Mutating a nanobody against a Nocardiopsis SRPBCC family protein

The target is an SRPBCC family protein from Nocardiopsis, and the sequence used here may be just one domain of it. The binder is a nanobody, numbered sequentially along its chain rather than by an antibody scheme.

Target sequence: MIHNVHERVVAGTADEVWALLARLGSDDDPVWPKAGGITFRIPEGLRPGAPVLHGPMRYTVDEVEPGRRLSFHPPASRRSPLHRATHGFDLTPAGDGTRVRHTFTARGLRLHLMWALFLGRKHDTTLEALLDAVERGVATV

Starting nanobody: EVQLVESGGGLVQAGGSLRLSCVASGIPFGLLGPAWYRQPPGNERDWVATIFRIIPFYADSVKGRFTVSRDNAKNTLYLQMNSLEPEDTATYYCWDYDRDIWGQGTLVTVSS

A model of the two together, with the target as the first chain:
Amino acid sequence: MIHNVHERVVAGTADEVWALLARLGSDDDPVWPKAGGITFRIPEGLRPGAPVLHGPMRYTVDEVEPGRRLSFHPPASRRSPLHRATHGFDLTPAGDGTRVRHTFTARGLRLHLMWALFLGRKHDTTLEALLDAVERGVATV
Amino acid sequence: EVQLVESGGGLVQAGGSLRLSCVASGIPFGLLGPAWYRQPPGNERDWVATIFRIIPFYADSVKGRFTVSRDNAKNTLYLQMNSLEPEDTATYYCWDYDRDIWGQGTLVTVSS
């Protein structure tokens, strides 16, 4: 079982962090890494049930709790290698700032091997770049 | 400009074989997981196979029948498809993980 956590305490309030995360997947997305790798789009906007276009993967937005939580359903197709994968963001207070935590959990031996060989490193790089963008974004607000 | 061009599709009887090719132009495939996907008529694209360096990964539905390989000197990704079934009928796409780009697809039709 894969359990992957990336987190950062940033200097902004939960509402300030949320203002950035709420634009995830939009045309003016301030946080998804622009250089290289897989794209992330939510063309219908951030709401429960909205389709998510994440490279070759297709899934949907699950929970949208402003200032607290953004989560995603796994792909509905059982043929997807990620059909047992979930991920999301949680925002919690941390002193004067906000802890931004991204959690990815997944099951499957084949996916675990692909994760260990190459997918995990790309995921880690992407999530750390996203957290860098959030940190920079709240510093300029 | 990076492009992916698939070829080798066609009509084949059940039990037959086809070999698909995907040539990348411009910048070579990266080391990270170039892949084959397929889209059956009226359905979503499904993952078929990925190869990382020399290590292949397969969807359960094609394991044992399909073989993915790459020739780095020719910047080409291959899919050898054996023991084809009518359910394998689909447009087959090559995908580059590093740039998140797709080829135009090549149609495979398996008749019974």

The site on the target includes a largely hydrophobic, mostly helical stretch running from Arg110 through Leu113, Met114, Leu117, Phe118 and Leu119 to Lys122. Loops contribute Ile38, Thr39, Pro56, Arg79 and Pro81. All structures and outcomes here are computed, and no experiment backs them. Each design is compared with its parent, the best design up to that point.

What does Leu32Ile do? In CDR1 of the nanobody, Leu32 rests against the target's Phe118 and Lys122.

Result: Predicted affinity increases, and this design becomes the parent. Ile32 keeps the contact with Phe118 and gives up Lys122. Isoleucine branches closer to the backbone and may sit better beside the aromatic ring, though the contacts alone do not explain the gain.

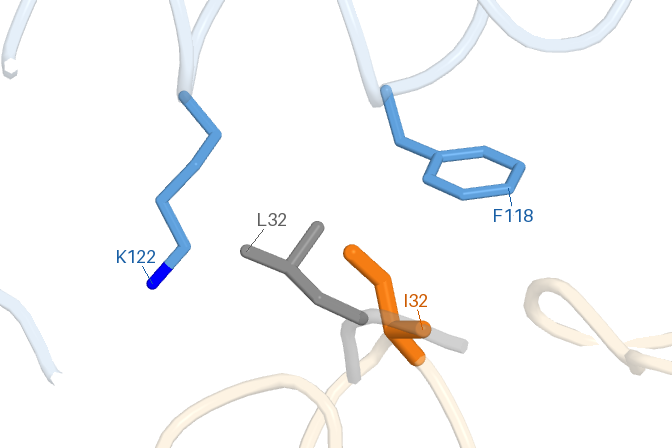
Leu32Ile near Phe118 and Lys122, with the old side chain in gray, the new one in orange and target residues in blue. Each close-up shows one of several predicted models, with close polar atoms joined by dashes; the text follows the consensus of the predictions, so the two can differ.

How does Asp100Tyr fare? Asp100, in CDR3, lies against the target's Ile38 and hydrogen bonds to both the backbone and the side chain of Thr39.

Result: The design ranks far worse, and the complex can no longer be modelled with confidence. A bulky ring probably cannot reproduce the hydrogen bonds that a short carboxylate makes with this loop.

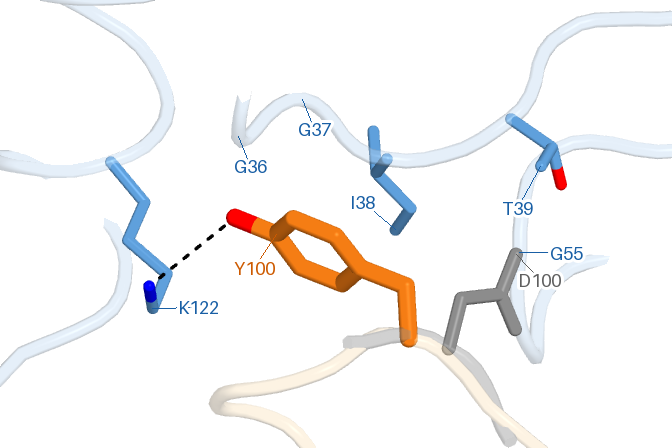
Asp100Tyr with the target's Ile38, Thr39 and nearby residues.

What happens with Phe52Leu + Ile55Val + Tyr58Leu, all in CDR2? Phe52 covers the target's Leu117 and Phe118, Ile55 grazes Leu117, and Tyr58 hydrogen bonds through its backbone to Arg110.

Result: The modelled interaction gets weaker. Leu52 touches Met114 and Phe118 but not Leu117, Val55 settles against Leu117, and Leu58 preserves the backbone bond. Elsewhere, the nanobody's Phe57 reaches Arg110, and its Asp98 gains a backbone hydrogen bond to Gly37 and a salt bridge to Lys122. Smaller side chains may cover the helix less well despite these additions, but no one mutation can be blamed.

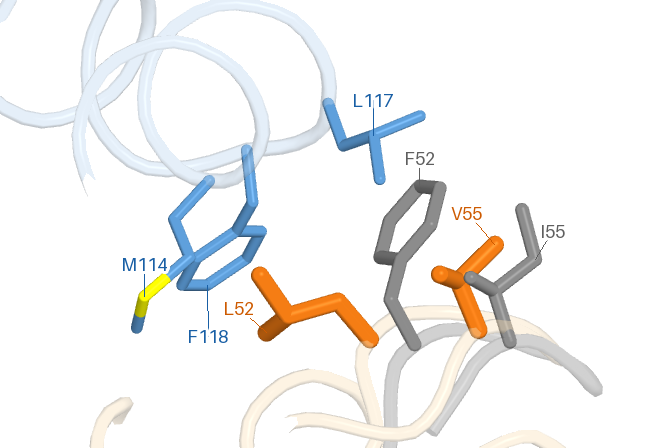
Phe52Leu and Ile55Val beside the target's Met114, Leu117 and Phe118.

Where does Ile32Met lead? The parent's Ile32 touches the target's Phe118.

Result: This mutation is predicted to diminish binding. Met32 still meets Phe118, so no lost contact accounts for the drop. One possibility is that a flexible, unbranched chain holds its position less well than isoleucine.

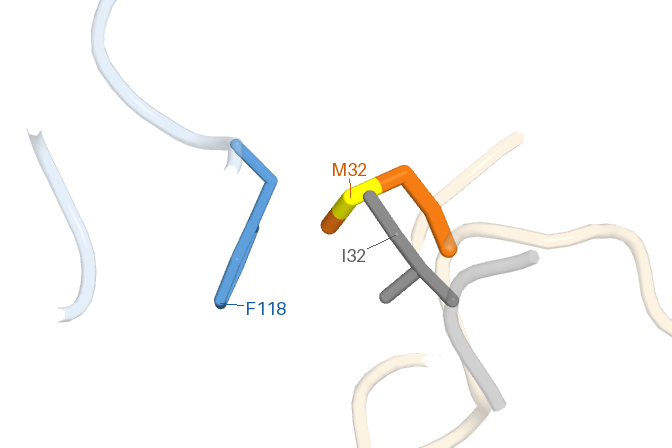
Ile32Met next to the target's Phe118.

What about Leu31Arg? Leu31 is in CDR1 and has no consistent contact with the target.

Result: Predicted affinity is about the same, and the parent is kept. Arg31 finds no lasting partner either, which probably explains why a switch from hydrophobic to charged matters so little.

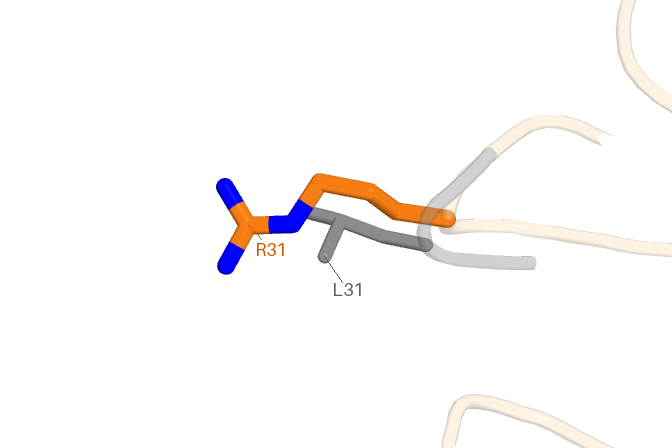
Leu31Arg, with no target residue close enough to draw.

How does Asp100Glu compare with the parent? It keeps the charge but lengthens the CDR3 side chain that touches the target's Ile38 and hydrogen bonds to Thr39.

Result: Predicted affinity decreases sharply. Glu100 still touches Ile38 and now bonds to its backbone, but the bonds to Thr39 are gone. The nanobody's Tyr97 also loses Leu119 and Lys122. In the framework, Glu44 gains a salt bridge to the target's Arg58, while Arg38 comes close to the like-charged Arg79. The extra methylene seems to misplace the carboxylate and shift the wider interface.

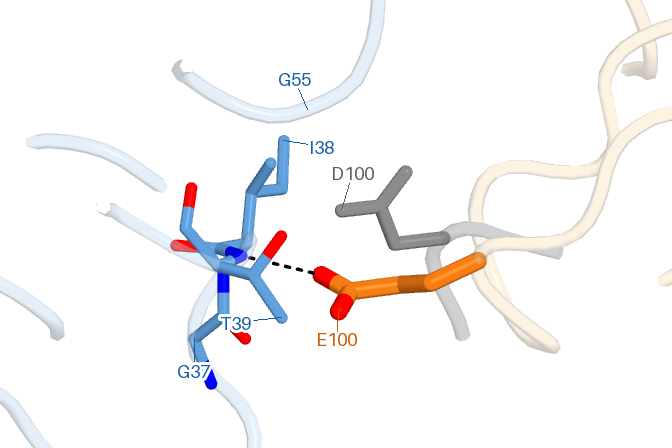
Asp100Glu beside the target's Gly37, Ile38, Thr39 and Gly55.

What follows from Tyr97Val? In CDR3, Tyr97 touches the target's Ile38, Phe118, Leu119 and Lys122, linking the loop and helical parts of the site.

Result: The mutation is predicted to impair binding severely, and no reliable arrangement of the complex emerges. Valine is hydrophobic, but probably too short to span the space the ring fills.

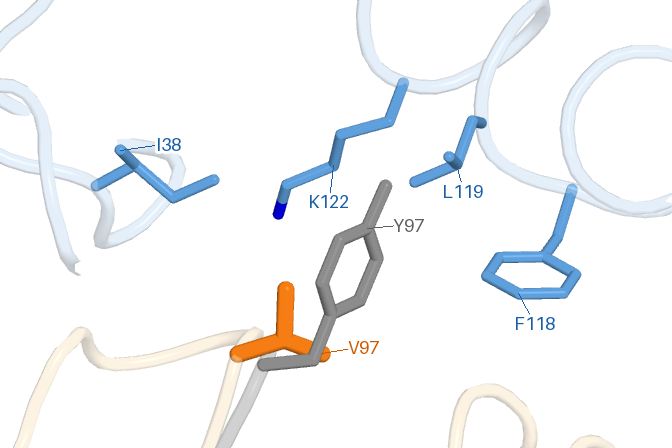
Tyr97Val among the target's Ile38, Phe118, Leu119 and Lys122.

What is the effect of Thr50Ser? Thr50, in CDR2, only brushes the target's Met114 and Phe118.

Result: This design ranks worse. Ser50 retains a faint contact with Met114 and none with Phe118. Threonine's methyl group may fill a small gap beside these hydrophobic residues.

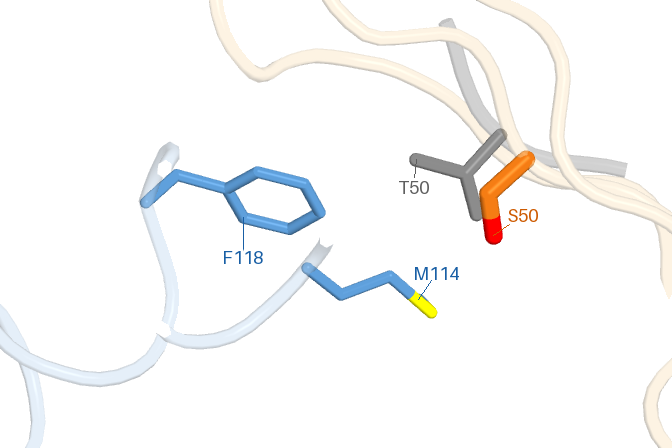
Thr50Ser near the target's Met114 and Phe118.

What does the charge reversal Arg99Glu do? Arg99 sits in CDR3 and makes only glancing contact with the target's Gly37.

Result: The modelled interaction gets much weaker. Glu99 has no persistent contact with the target, but losing so faint a touch hardly explains the outcome. An acid between the nanobody's Asp98 and Asp100 might disturb the shape of CDR3 through charge repulsion.

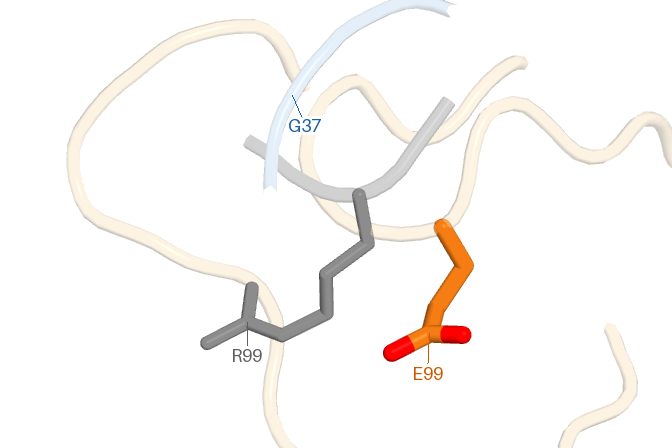
Arg99Glu near the target's Gly37.

How does Tyr97Phe turn out? It removes the hydroxyl from the CDR3 ring that lies among the target's Ile38, Phe118, Leu119 and Lys122.

Result: It is predicted to boost binding, and the design becomes the new parent, carrying Ile32 and Phe97. The ring keeps the same neighbors. Together with the valine result, this suggests that the site wants a large ring, and that a polar hydroxyl is a burden in these mostly nonpolar surroundings.

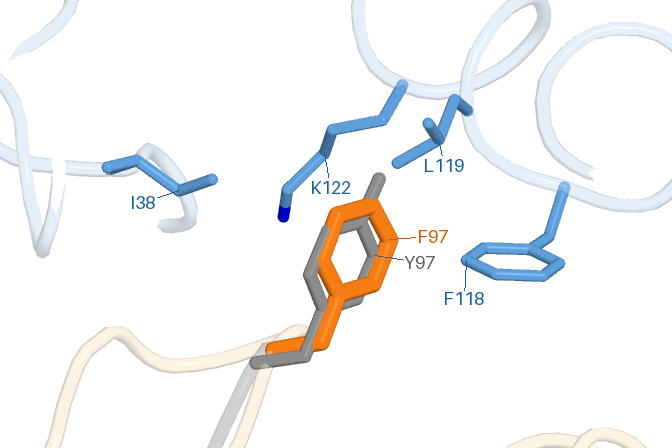
Tyr97Phe among the target's Ile38, Phe118, Leu119 and Lys122.

What comes of Pro34Ile? Pro34, in CDR1, makes no regular contact with the target.

Result: Predicted affinity decreases. Ile34 does not engage the target either, and the nanobody's Ile32 loses its contact with Phe118. Proline restricts the backbone, so in this parent it may help position the neighboring residues.

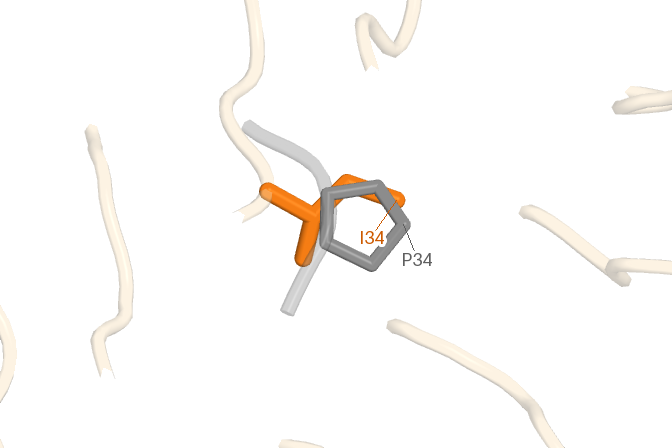
Pro34Ile, with no target residue near enough to show.

What happens with Asp100Asn? An amide of similar size replaces the carboxylate that sits against the target's Ile38 and bonds to the backbone and side chain of Thr39.

Result: The design ranks far worse. Asn100 keeps the Ile38 contact and the bond to the Thr39 side chain, but loses the backbone bond, and the nanobody's Phe97 slips off Ile38. Both aspartate oxygens can accept hydrogen bonds, whereas asparagine trades one for a donor and loses the charge. Size alone appears insufficient.

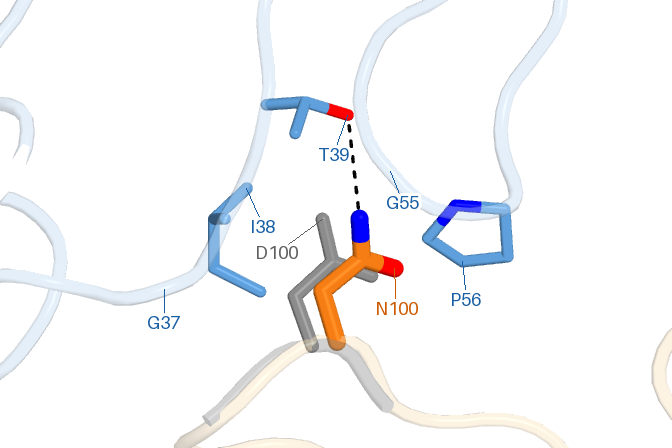
Asp100Asn with the target's Ile38, Thr39 and surrounding loop residues.

And Asp100His? Here an imidazole ring replaces the same aspartate, with its Ile38 contact and its hydrogen bonds to the target's Thr39.

Result: Histidine is predicted to diminish binding greatly, leaving the nanobody's placement uncertain. Taken with tyrosine, glutamate and asparagine, it suggests that this position needs both the short reach and the carboxylate of aspartate.

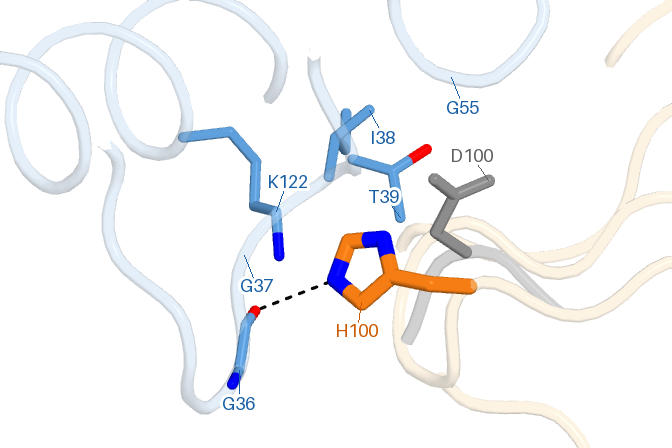
Asp100His with the target's Ile38, Thr39 and nearby residues.

How does Phe29Val fare? Phe29 belongs to CDR1 and has no stable contact with the target.

Result: The modelled interaction gets weaker. Val29 also stays clear of the target, and the nanobody's Asp100 gains some packing against Thr39, so the contacts do not explain the decline. The ring may support CDR1 from within the nanobody.

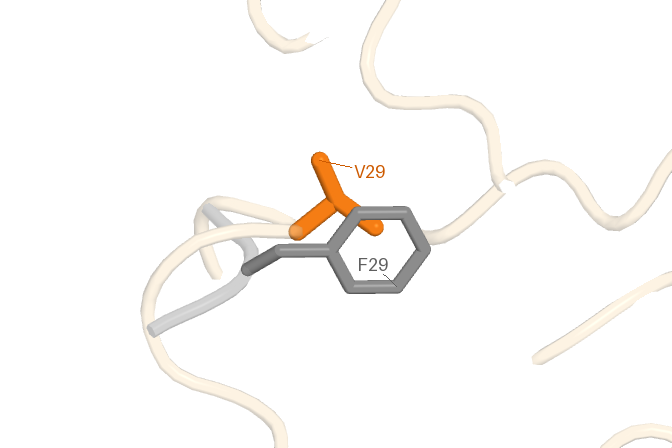
Phe29Val, with no target residue within drawing range.

What does Ile32Ala + Ile54Thr + Phe97Tyr do? Ile32 touches the target's Phe118, Ile54 in CDR2 has no regular partner, and Phe97 contacts Ile38, Phe118, Leu119 and Lys122.

Result: The design ranks about level with the parent, which stays in place. Ala32 still reaches Phe118, Thr54 remains unengaged, and Tyr97 loses Ile38 while keeping the other neighbors. The nanobody's Thr50 now presses against Met114. Since tyrosine ranked below phenylalanine earlier, the other mutations may offset it, but their effects cannot be separated.

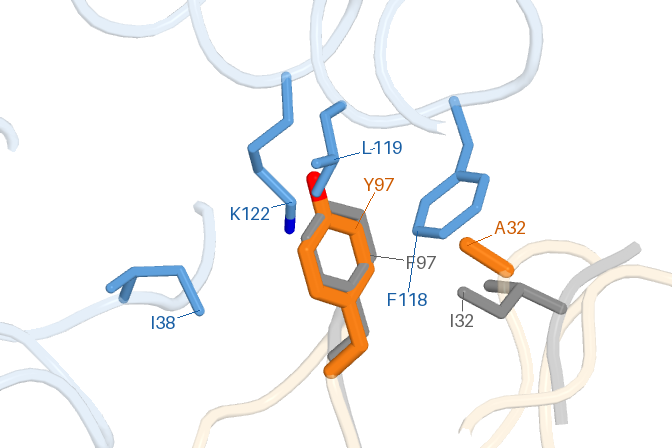
Phe97Tyr and Ile32Ala with the target's Ile38, Phe118, Leu119 and Lys122.

What happens with Gly33Pro + Pro34Ile + Ala59Glu? Gly33 and Pro34 in CDR1 have no consistent target contacts, and Ala59 in CDR2 lightly touches the target's Arg110.

Result: The combination is predicted to improve binding and becomes the parent. Pro33 lies against Phe118 as Ile32 lets go of it, while Ile34 remains unengaged. Glu59 rests against Arg79 and forms a salt bridge with it, and the nanobody's Asp46 gains a hydrogen bond to Ser77. Pro34Ile alone ranked worse, so the gain probably depends on its companions. A proline one position earlier may restore stiffness to the loop, and the acid complements the arginine, but neither was tested alone.

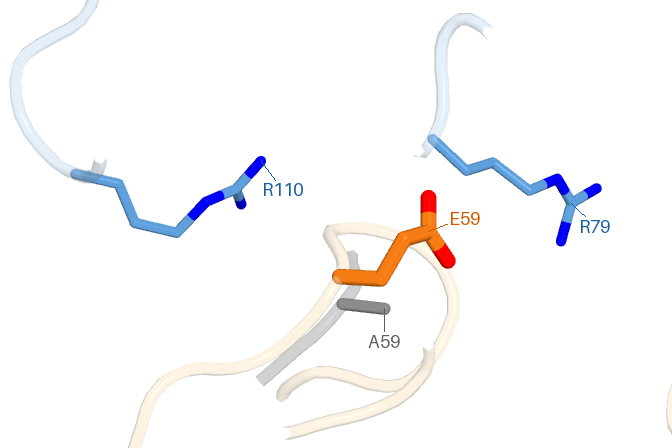
Ala59Glu with the target's Arg79 and Arg110.

This last design is the best overall. It carries Leu32Ile + Gly33Pro + Pro34Ile + Ala59Glu + Tyr97Phe, ranks far better than the starting nanobody, and has a confidently modelled interface.

Final nanobody: EVQLVESGGGLVQAGGSLRLSCVASGIPFGLIPIAWYRQPPGNERDWVATIFRIIPFYEDSVKGRFTVSRDNAKNTLYLQMNSLEPEDTATYYCWDFDRDIWGQGTLVTVSS

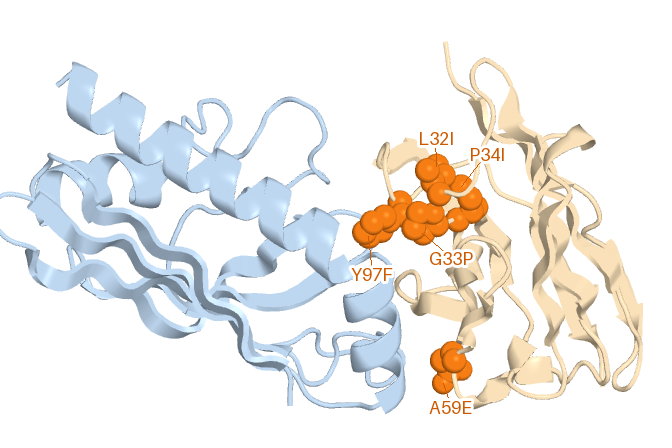
The final complex, with the target in pale blue, the nanobody in pale orange and side chains that differ from the start as orange spheres.

Against this target, the predictions most clearly favor two CDR3 residues. Position 100 wants aspartate to hydrogen bond with the target's Thr39, and position 97 wants an aromatic ring, preferably phenylalanine, between Ile38 and the helical residues. The best design covers the hydrophobic helix with Phe52, Ile55 and Phe57, and meets Phe118 with Pro33. Its Glu59 and Asp60 pair with the target's Arg79 and Arg110. Its Tyr37, Trp95 and Trp102 surround Pro56, and Trp47 lies against Pro81 and Arg110, although these aromatics, Phe57 and Asp60 were never varied.

The predictions argue against longer, bulkier or neutral replacements for the nanobody's Asp100, a small side chain at 97, an acid at 99, methionine at 32, and shrinking positions 52, 55 and 58 together. They also favor keeping Phe29, Thr50 and a proline at 33 or 34, even where direct contact with the target is faint or absent.